# Substitutions in a minibinder against an Entomospira oxidoreductase

The target is an NAD(P)H-dependent oxidoreductase from Entomospira.

Target sequence: MQTVVISGHPHIENSFINRTWIEQINEKYPHIEIHELCKHHTEGVFNINEERERLKKADSIVFIYPIYWYASPWLLQKWMEDVITYDFYYTDRALENKSFKVAVSLGGVEDYYRLGGLNSYPLDVFLMQMHAFASKCLMHYHPHYAFFASHANDAQERMATQVEEFLSWVVTDNTNG

Starting binder sequence: GDPFLYDDMPPPDHPPGTREGKAERVLWEISQPLLFSAFKSGITLGDDEESIRAVFDAADPADQRQLRKLAAELREILA

Folding the sequences together gives this model.
């Protein structure tokens, strides 16, 4: 099984969480390709054929990104729009039966993400877009991973406590039973 | 600002154009490579000089250069 990680952080040097996640994947699973979108575009323009070949080779696709305005950063959204067009996902069915999941970091605390909380809805509601994307591409959507309160003083301790769980989640394959 | 606009930066306590707001941003930027380096090195990063120095000394040369650049920026803001 081949996994590809698409990192959507626009400025990875400004993110303890996303940078640590990627570094830990590289260290534990050096065979997993990590594709950092911020390092592989020219003014928001991608090499479509290279991006598509990368996706076609994978059995599992993992997006890793910070939540911006309850959604993904603009570069990840543009990548999806440019690369995953009708001919690729529908006509060719190029992503059919692949595993898909997302890991997200959030500034807000977990309790904000509930009915009656500061952010009104469970995180799943804001991730419905990614679920719909996976479904349209005929992929198998897996439960997400989340790091809440990324700017809190205890983030270092929480990262240290959870990192092995995150790494296990990256490689967990629920589709092949 | 809006606390949910960006992934890791907390809502600023000061307007970004002020001296205090600029310093706040740079301090946040300093904290990120320090936290990463502390994690990699197994050092607990506190607010004390000893832990910060230990983390800095253990950081990769590229992170040390970035941290020196940010420290100089902070000194200029506070001058």

All structures and binding outcomes here are computed predictions, not measurements.

## 1. F4V + L45E

For F4V + L45E, the predicted outcome is a loss of affinity. The binder's F4, in its N-terminal loop, lies against target G108 and Y112, whereas the smaller valine touches target Y70 instead. In the loop after helix 1, the binder's L45 makes a backbone hydrogen bond to target Q156, while glutamate there keeps no stable contact. Either substitution could be responsible, and the starting design remains the current lead.

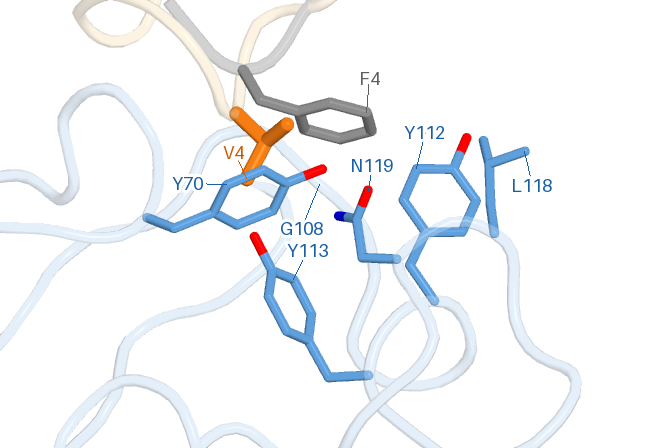
F4V beside target Y70, G108, Y112 and N119, with the old side chain gray, the new one orange and target residues blue. These views use one predicted model apiece and draw its polar contacts as dashes; the description keeps to bonds found in a majority of the models.

## 2. D2E + D7E

Next comes D2E + D7E, which is not predicted to change binding. The binder's D2 only grazes target W69, and E2 loses even that. Binder D7, in the same loop, hydrogen bonds to target S15, N18, S105 and S150. The longer glutamate gives up S15 and N18, keeps S105 and S150, and adds packing against target I67, Y68 and L106. This polar site seems to accommodate either acid, and the current lead stays.

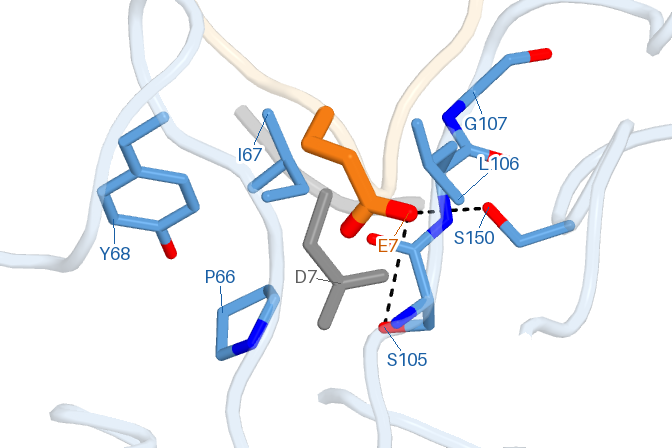
D7E among target P66, I67, Y68, S105, L106 and S150.

## 3. V26T

With V26T, the binder is predicted to bind just as before. Position 26 is in the binder's helix 1, and neither valine nor the similarly shaped threonine has a lasting contact with the target. The new hydroxyl has no partner across the interface, and the substitution is not kept.

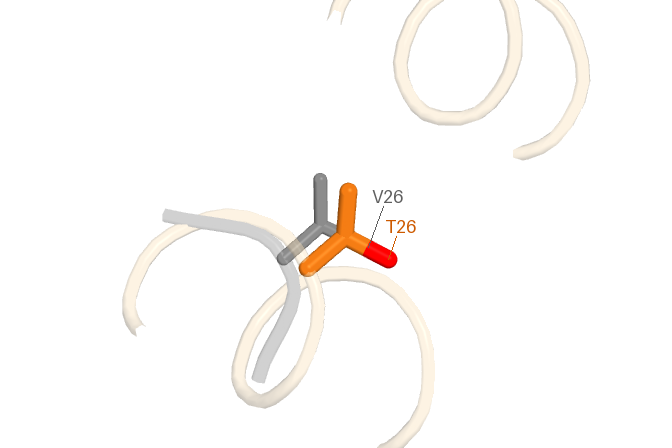
V26T, with no target residue near enough to be drawn.

## 4. Y6E

Predicted affinity after Y6E stands level with that of the current lead. The binder's loop residue Y6 rests on target Y68, while glutamate only brushes target Y68 and W69. Binder D7 also loses its backbone hydrogen bond to target S150. Neither contact appears essential, and the current lead is unchanged.

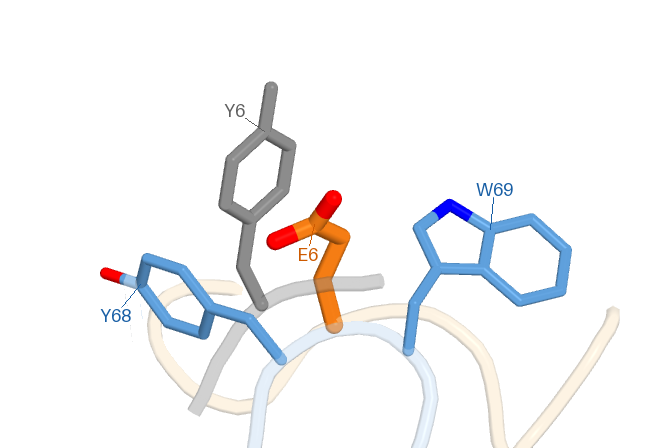
Y6E next to target Y68 and W69.

## 5. R25E + F39Y

Once it carries R25E + F39Y, the binder is expected to bind much more loosely. In helix 1, binder F39 sits among target F16, T20, Q24, M159, A160 and V163, a largely nonpolar patch. Tyrosine keeps most of this but loses V163, and its hydroxyl may be costly to bury. Position 25, in the same helix, has no regular target contact before or after. That makes F39Y the likelier cause, though the charge reversal could act indirectly. The pair is dropped.

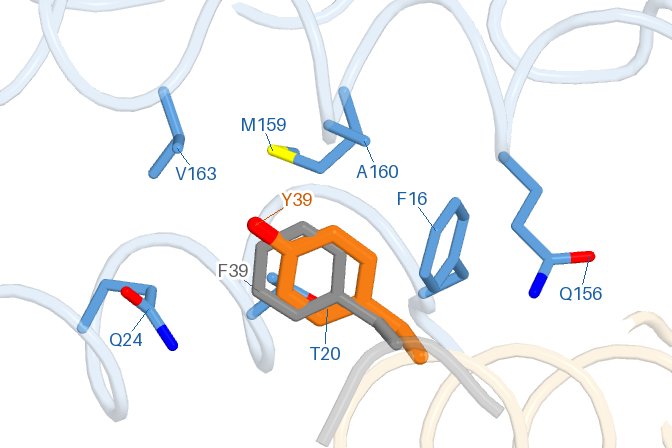
F39Y amid target F16, T20, Q24, M159, A160 and V163.

## 6. L5I + P11E

Introducing L5I + P11E leaves predicted affinity about the same. Both positions are in the binder's N-terminal loop. Isoleucine leans on target W69 as leucine does, and position 11 stays clear of the target. Binder D7 trades its packing on target P66 and its hydrogen bond to S105 for packing and a backbone hydrogen bond with target I67. The exchange looks even, and the current lead stays.

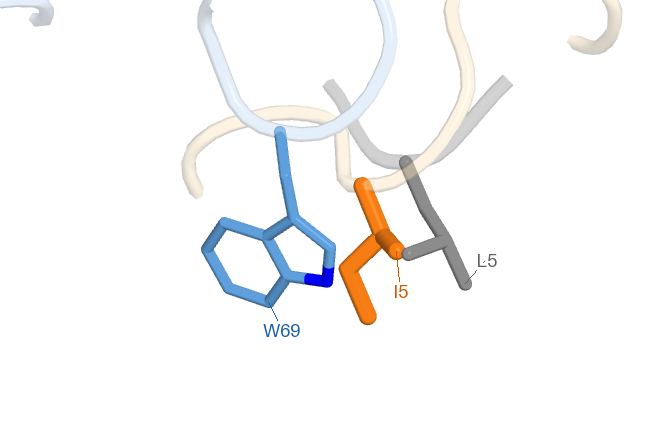
L5I beside target W69.

## 7. D7R + F36R

For D7R + F36R, the prediction is a large loss of affinity. The model cannot place this candidate reliably, so its contacts are unknown. In the current lead, binder D7 fits a close network of hydrogen bonds, and F36 in helix 1 covers target R19, T20 and E23. Arginine could be too long for the first site, or be repelled by target R19 at the second. Neither substitution is carried forward.

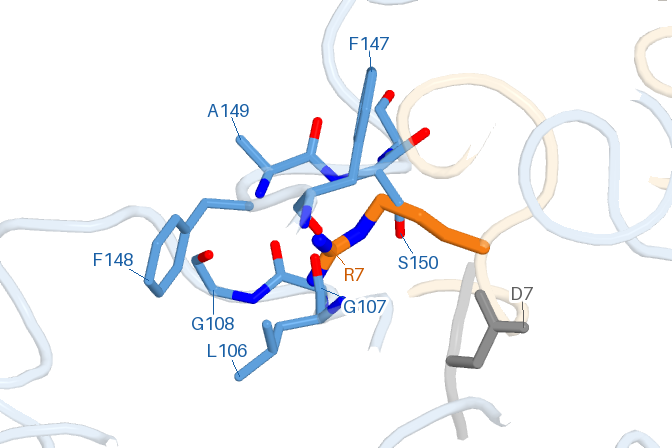
D7R laid onto the earlier design's pose, near target L106, G107, F148, S150 and H151.

## 8. F36Q + F39H

Consider F36Q + F39H, which is predicted to hurt binding badly. Again, no trustworthy bound arrangement emerges. The binder's two phenylalanines lie about a turn apart on helix 1, together covering a surface that runs from target R19 to V163. Making both more polar plausibly removes much of the hydrophobic drive to bind, though their separate shares are unknown. The current lead stands.

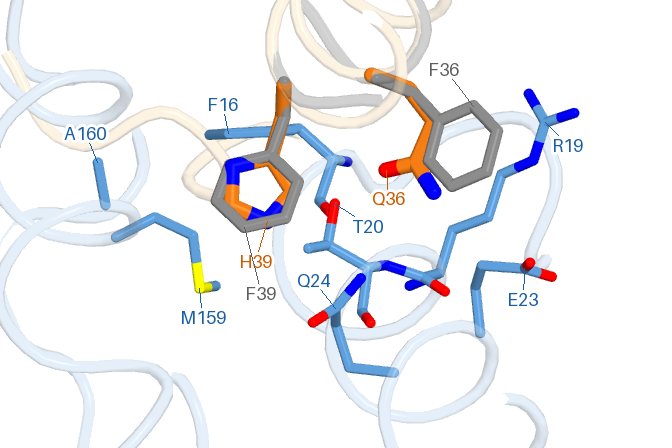
F39H and F36Q laid onto the earlier design's pose, near target F16, R19, T20, E23, Q24, M159 and A160.

## 9. L5P + E29K

With L5P + E29K, the binder is predicted to bind more avidly. Binder L5 contacts only target W69, whereas proline nestles against W69 and Y70, and position 5 now forms backbone-to-backbone hydrogen bonds with both. Along the loop, binder G1 gains a backbone hydrogen bond to target Y112. Binder D7 gains one to target I67 and now bonds to S150 through its side chain instead of its backbone.

Position 29, in helix 1, only skims target N14 with either charge. The contacts thus point to proline, which may hold the loop in a suitable shape, but the substitutions are not tested apart. Both enter the current lead.

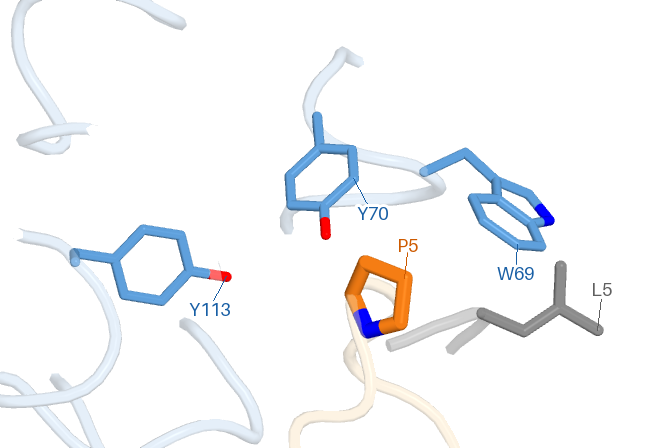
L5P near target W69, Y70 and Y113, with the old binder laid onto the new pose.

## 10. L45H

Predicted affinity after L45H stands below that of the current lead. The binder's backbone hydrogen bond from position 45 to target Q156 gives way to a faint touch, and binder L35 also loses Q156. Since the lost bond comes from the backbone, the leucine side chain probably helps by positioning the loop. Leucine is retained.

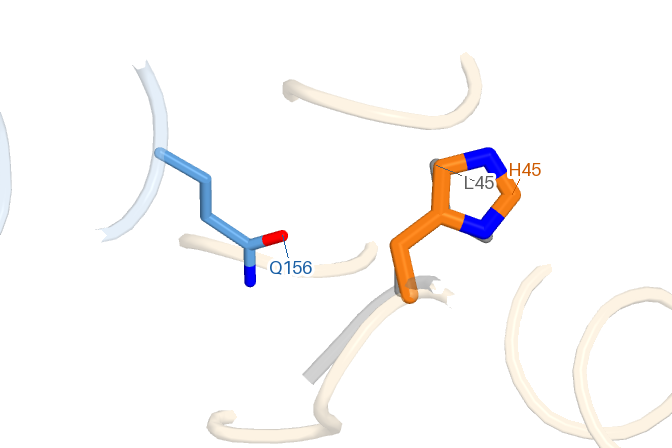
L45H beside target Q156.

## 11. P5V

With P5V in place, the binder is expected to bind as before. Valine still sits against target W69 and Y70 and keeps the backbone hydrogen bond to W69, losing the one to Y70. Proline's ring is evidently not essential, and a compact nonpolar side chain may be enough. The current lead keeps P5.

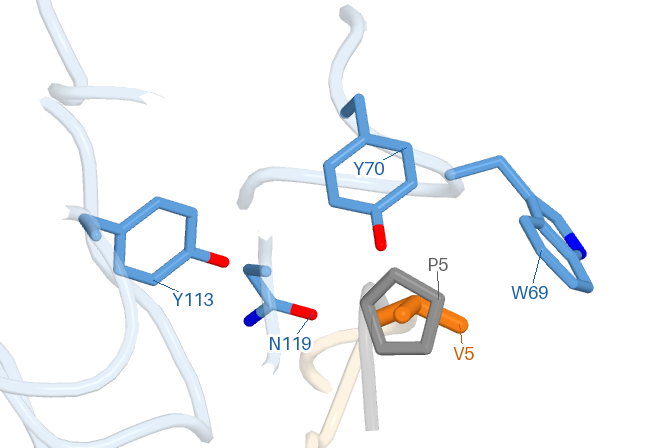
P5V near target W69, Y70, Y113 and N119.

## 12. P3K + L45P

Introducing P3K + L45P sharply decreases predicted affinity. Binder P3 lies against target Y112 and L118, while lysine only grazes target W69 and L118. The loop loses the backbone hydrogen bonds from binder G1 to target Y112 and from binder P5 to target W69 and Y70, although binder D8 gains bonds to target H9 and Y68.

At position 45, proline touches target Q156 without the backbone hydrogen bond, which fits its lack of an amide hydrogen. Both regions are disturbed, so the blame cannot be divided. The pair is dropped.

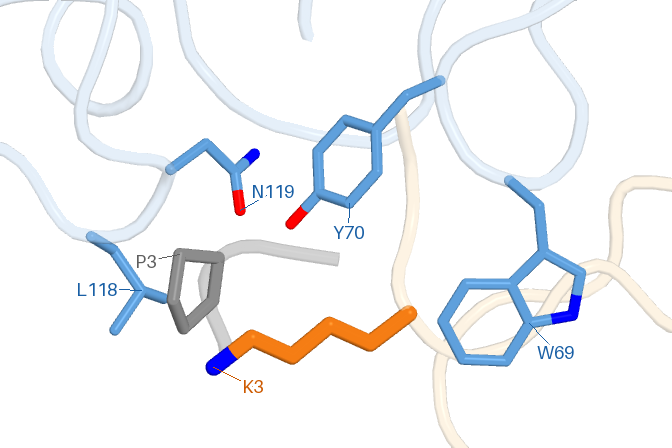
P3K near target W69, Y70, L118 and N119, with the old binder laid onto the new pose.

## 13. L35V

For L35V, the predicted outcome is a large loss of affinity. Valine in helix 1 still meets target F16 and Q156, as leucine does, but its neighbors suffer. Binder F39 loses target Q24 and V163 while picking up Q156, and binder L45 loses its hydrogen bond to Q156. The shorter, β-branched side chain seems to alter how the helix sits, so L35 stays.

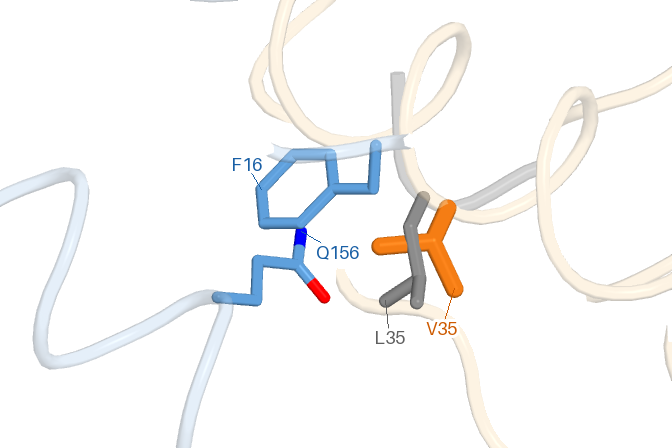
L35V beside target F16 and Q156.

## 14. L35I

Now take L35I, which is predicted to hurt binding greatly. Isoleucine keeps target F16 but loses Q156, and binder F39 and L45 give up the same contacts as with valine. Isoleucine matches leucine in size, so shape is the likelier problem: both replacements branch at the β-carbon, which crowds a helical backbone. The current lead is unchanged.

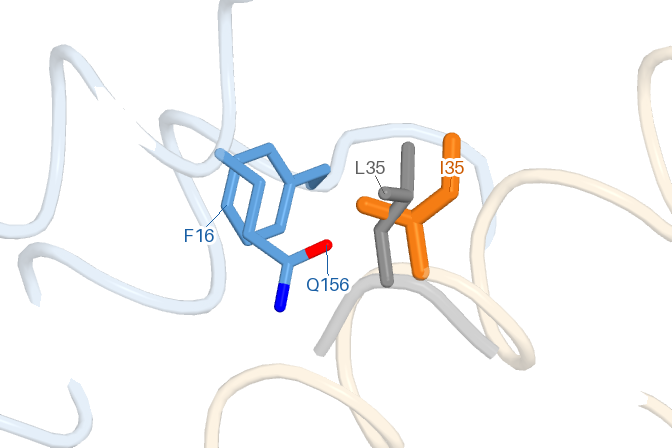
L35I beside target F16 and Q156.

## 15. P5L + L45P

With P5L + L45P, the binder is predicted to bind less avidly. Leucine at position 5 touches only target W69, and the backbone hydrogen bonds to W69 and Y70 disappear. Binder G1 loses its bond to target Y112, and binder D7 those to target I67 and H151. P45 again contacts target Q156 without a hydrogen bond. The changes fit a preference for a compact residue at 5, but L45P could also explain the decline. Neither is kept.

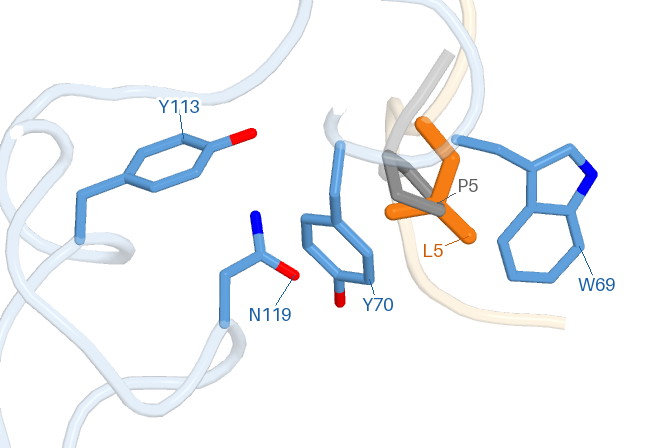
P5L near target W69, Y70, Y113 and N119.

## 16. P3G

Predicted affinity after P3G stands above that of the current lead. The binder gives up proline's packing on target Y112 and L118, along with G1's hydrogen bond to Y112. In return, G3 makes a backbone hydrogen bond to target N119, and binder F4 reaches target H151. Glycine's freedom probably lets the loop settle into a better fit. This candidate becomes the current lead.

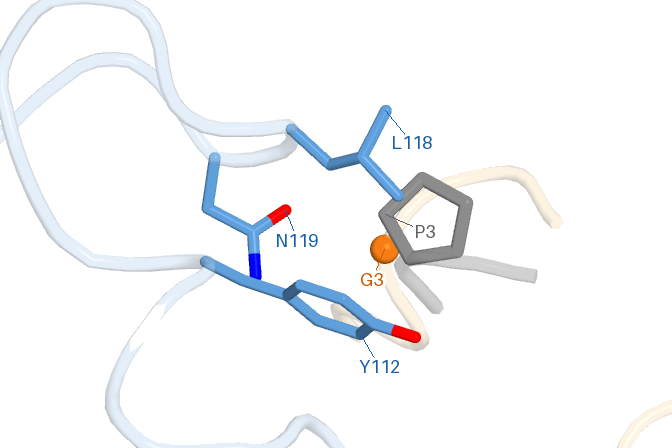
P3G near target Y112, L118 and N119.

## 17. Q32F

Once it carries Q32F, the binder is expected to bind more loosely. In helix 1, binder Q32 rests on target N14 and hydrogen bonds to the backbone of target F16. Phenylalanine spreads over target N14, S15 and H151 but cannot make that bond, and binder W28 loses N14. The added surface apparently fails to repay a well-placed polar contact, so Q32 stays.

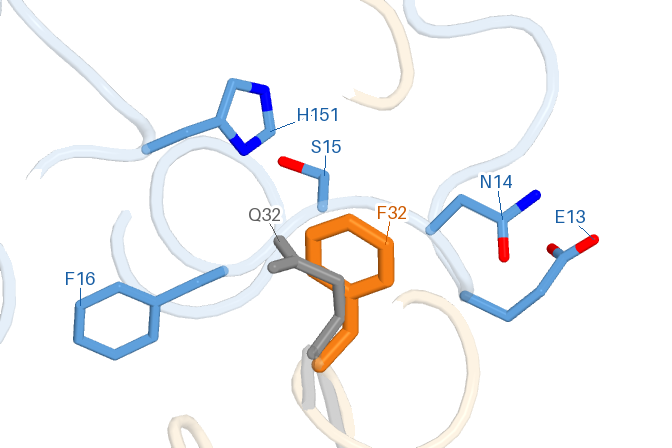
Q32F among target E13, N14, S15, F16 and H151.

## 18. D2A + F36L

Introducing D2A + F36L greatly decreases predicted affinity. Binder D2 has only a marginal contact with target N119, which alanine loses. Leucine at 36 keeps target R19 and T20 but no longer reaches E23. Losing the broad aromatic ring is the more plausible cause, although removing the charge at position 2 may contribute. The pair is not kept.

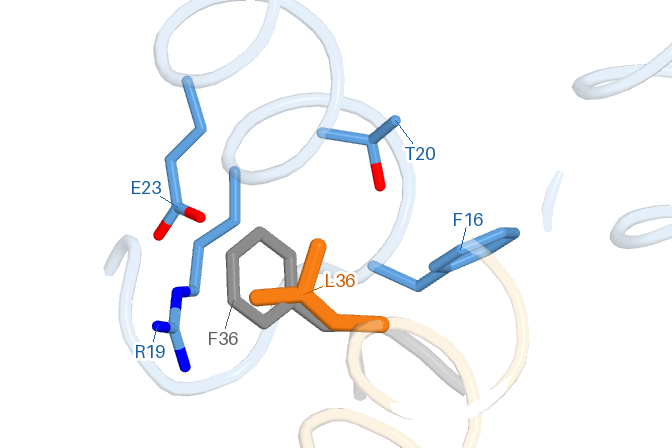
F36L beside target F16, R19, T20 and E23.

## What the predictions favor

The best design is candidate 16, which carries P3G + L5P + E29K and is predicted to bind far better than the start.

Final binder sequence: GDGFPYDDMPPPDHPPGTREGKAERVLWKISQPLLFSAFKSGITLGDDEESIRAVFDAADPADQRQLRKLAAELREILA

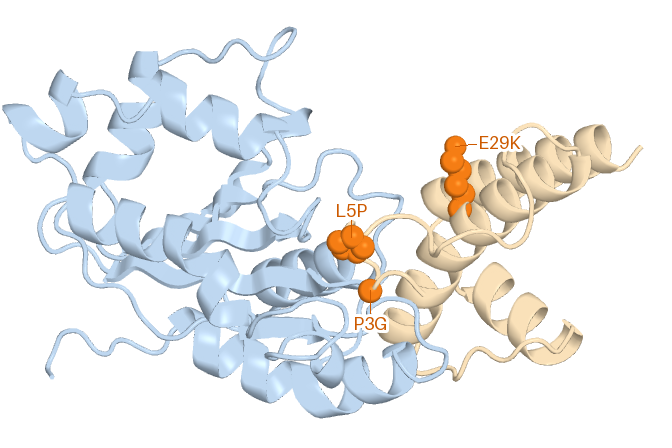
The final complex, with the target pale blue, the binder pale orange and the side chains that differ from the start as orange spheres.

In the binder's N-terminal loop, the predictions favor residues that let the backbone pair with the target: glycine at 3 near target N119, and proline or valine at 5 against target W69 and Y70. Position 7 suits an acid that can hydrogen bond to target S105 and S150. Position 6 tolerates glutamate, and the contribution of K29 is unresolved.

On helix 1, they favor glutamine at 32 for the backbone of target F16, leucine at 35 against target F16 and Q156, and phenylalanine at both 36 and 39. Binder F36 covers target R19, T20 and E23, while F39 fills the patch around target F16, M159 and V163. Beyond the helix, leucine at 45 supports a backbone hydrogen bond to target Q156. The salt bridges from binder K40 to target E23 and from binder D63 to target R19 persist but go untested.

The predictions argue most directly against β-branching at 35, phenylalanine at 32 and histidine at 45. Paired substitutions also warn, less conclusively, against replacing F36 or F39, placing arginine at 7 or lysine at 3, and putting glutamate or proline at 45.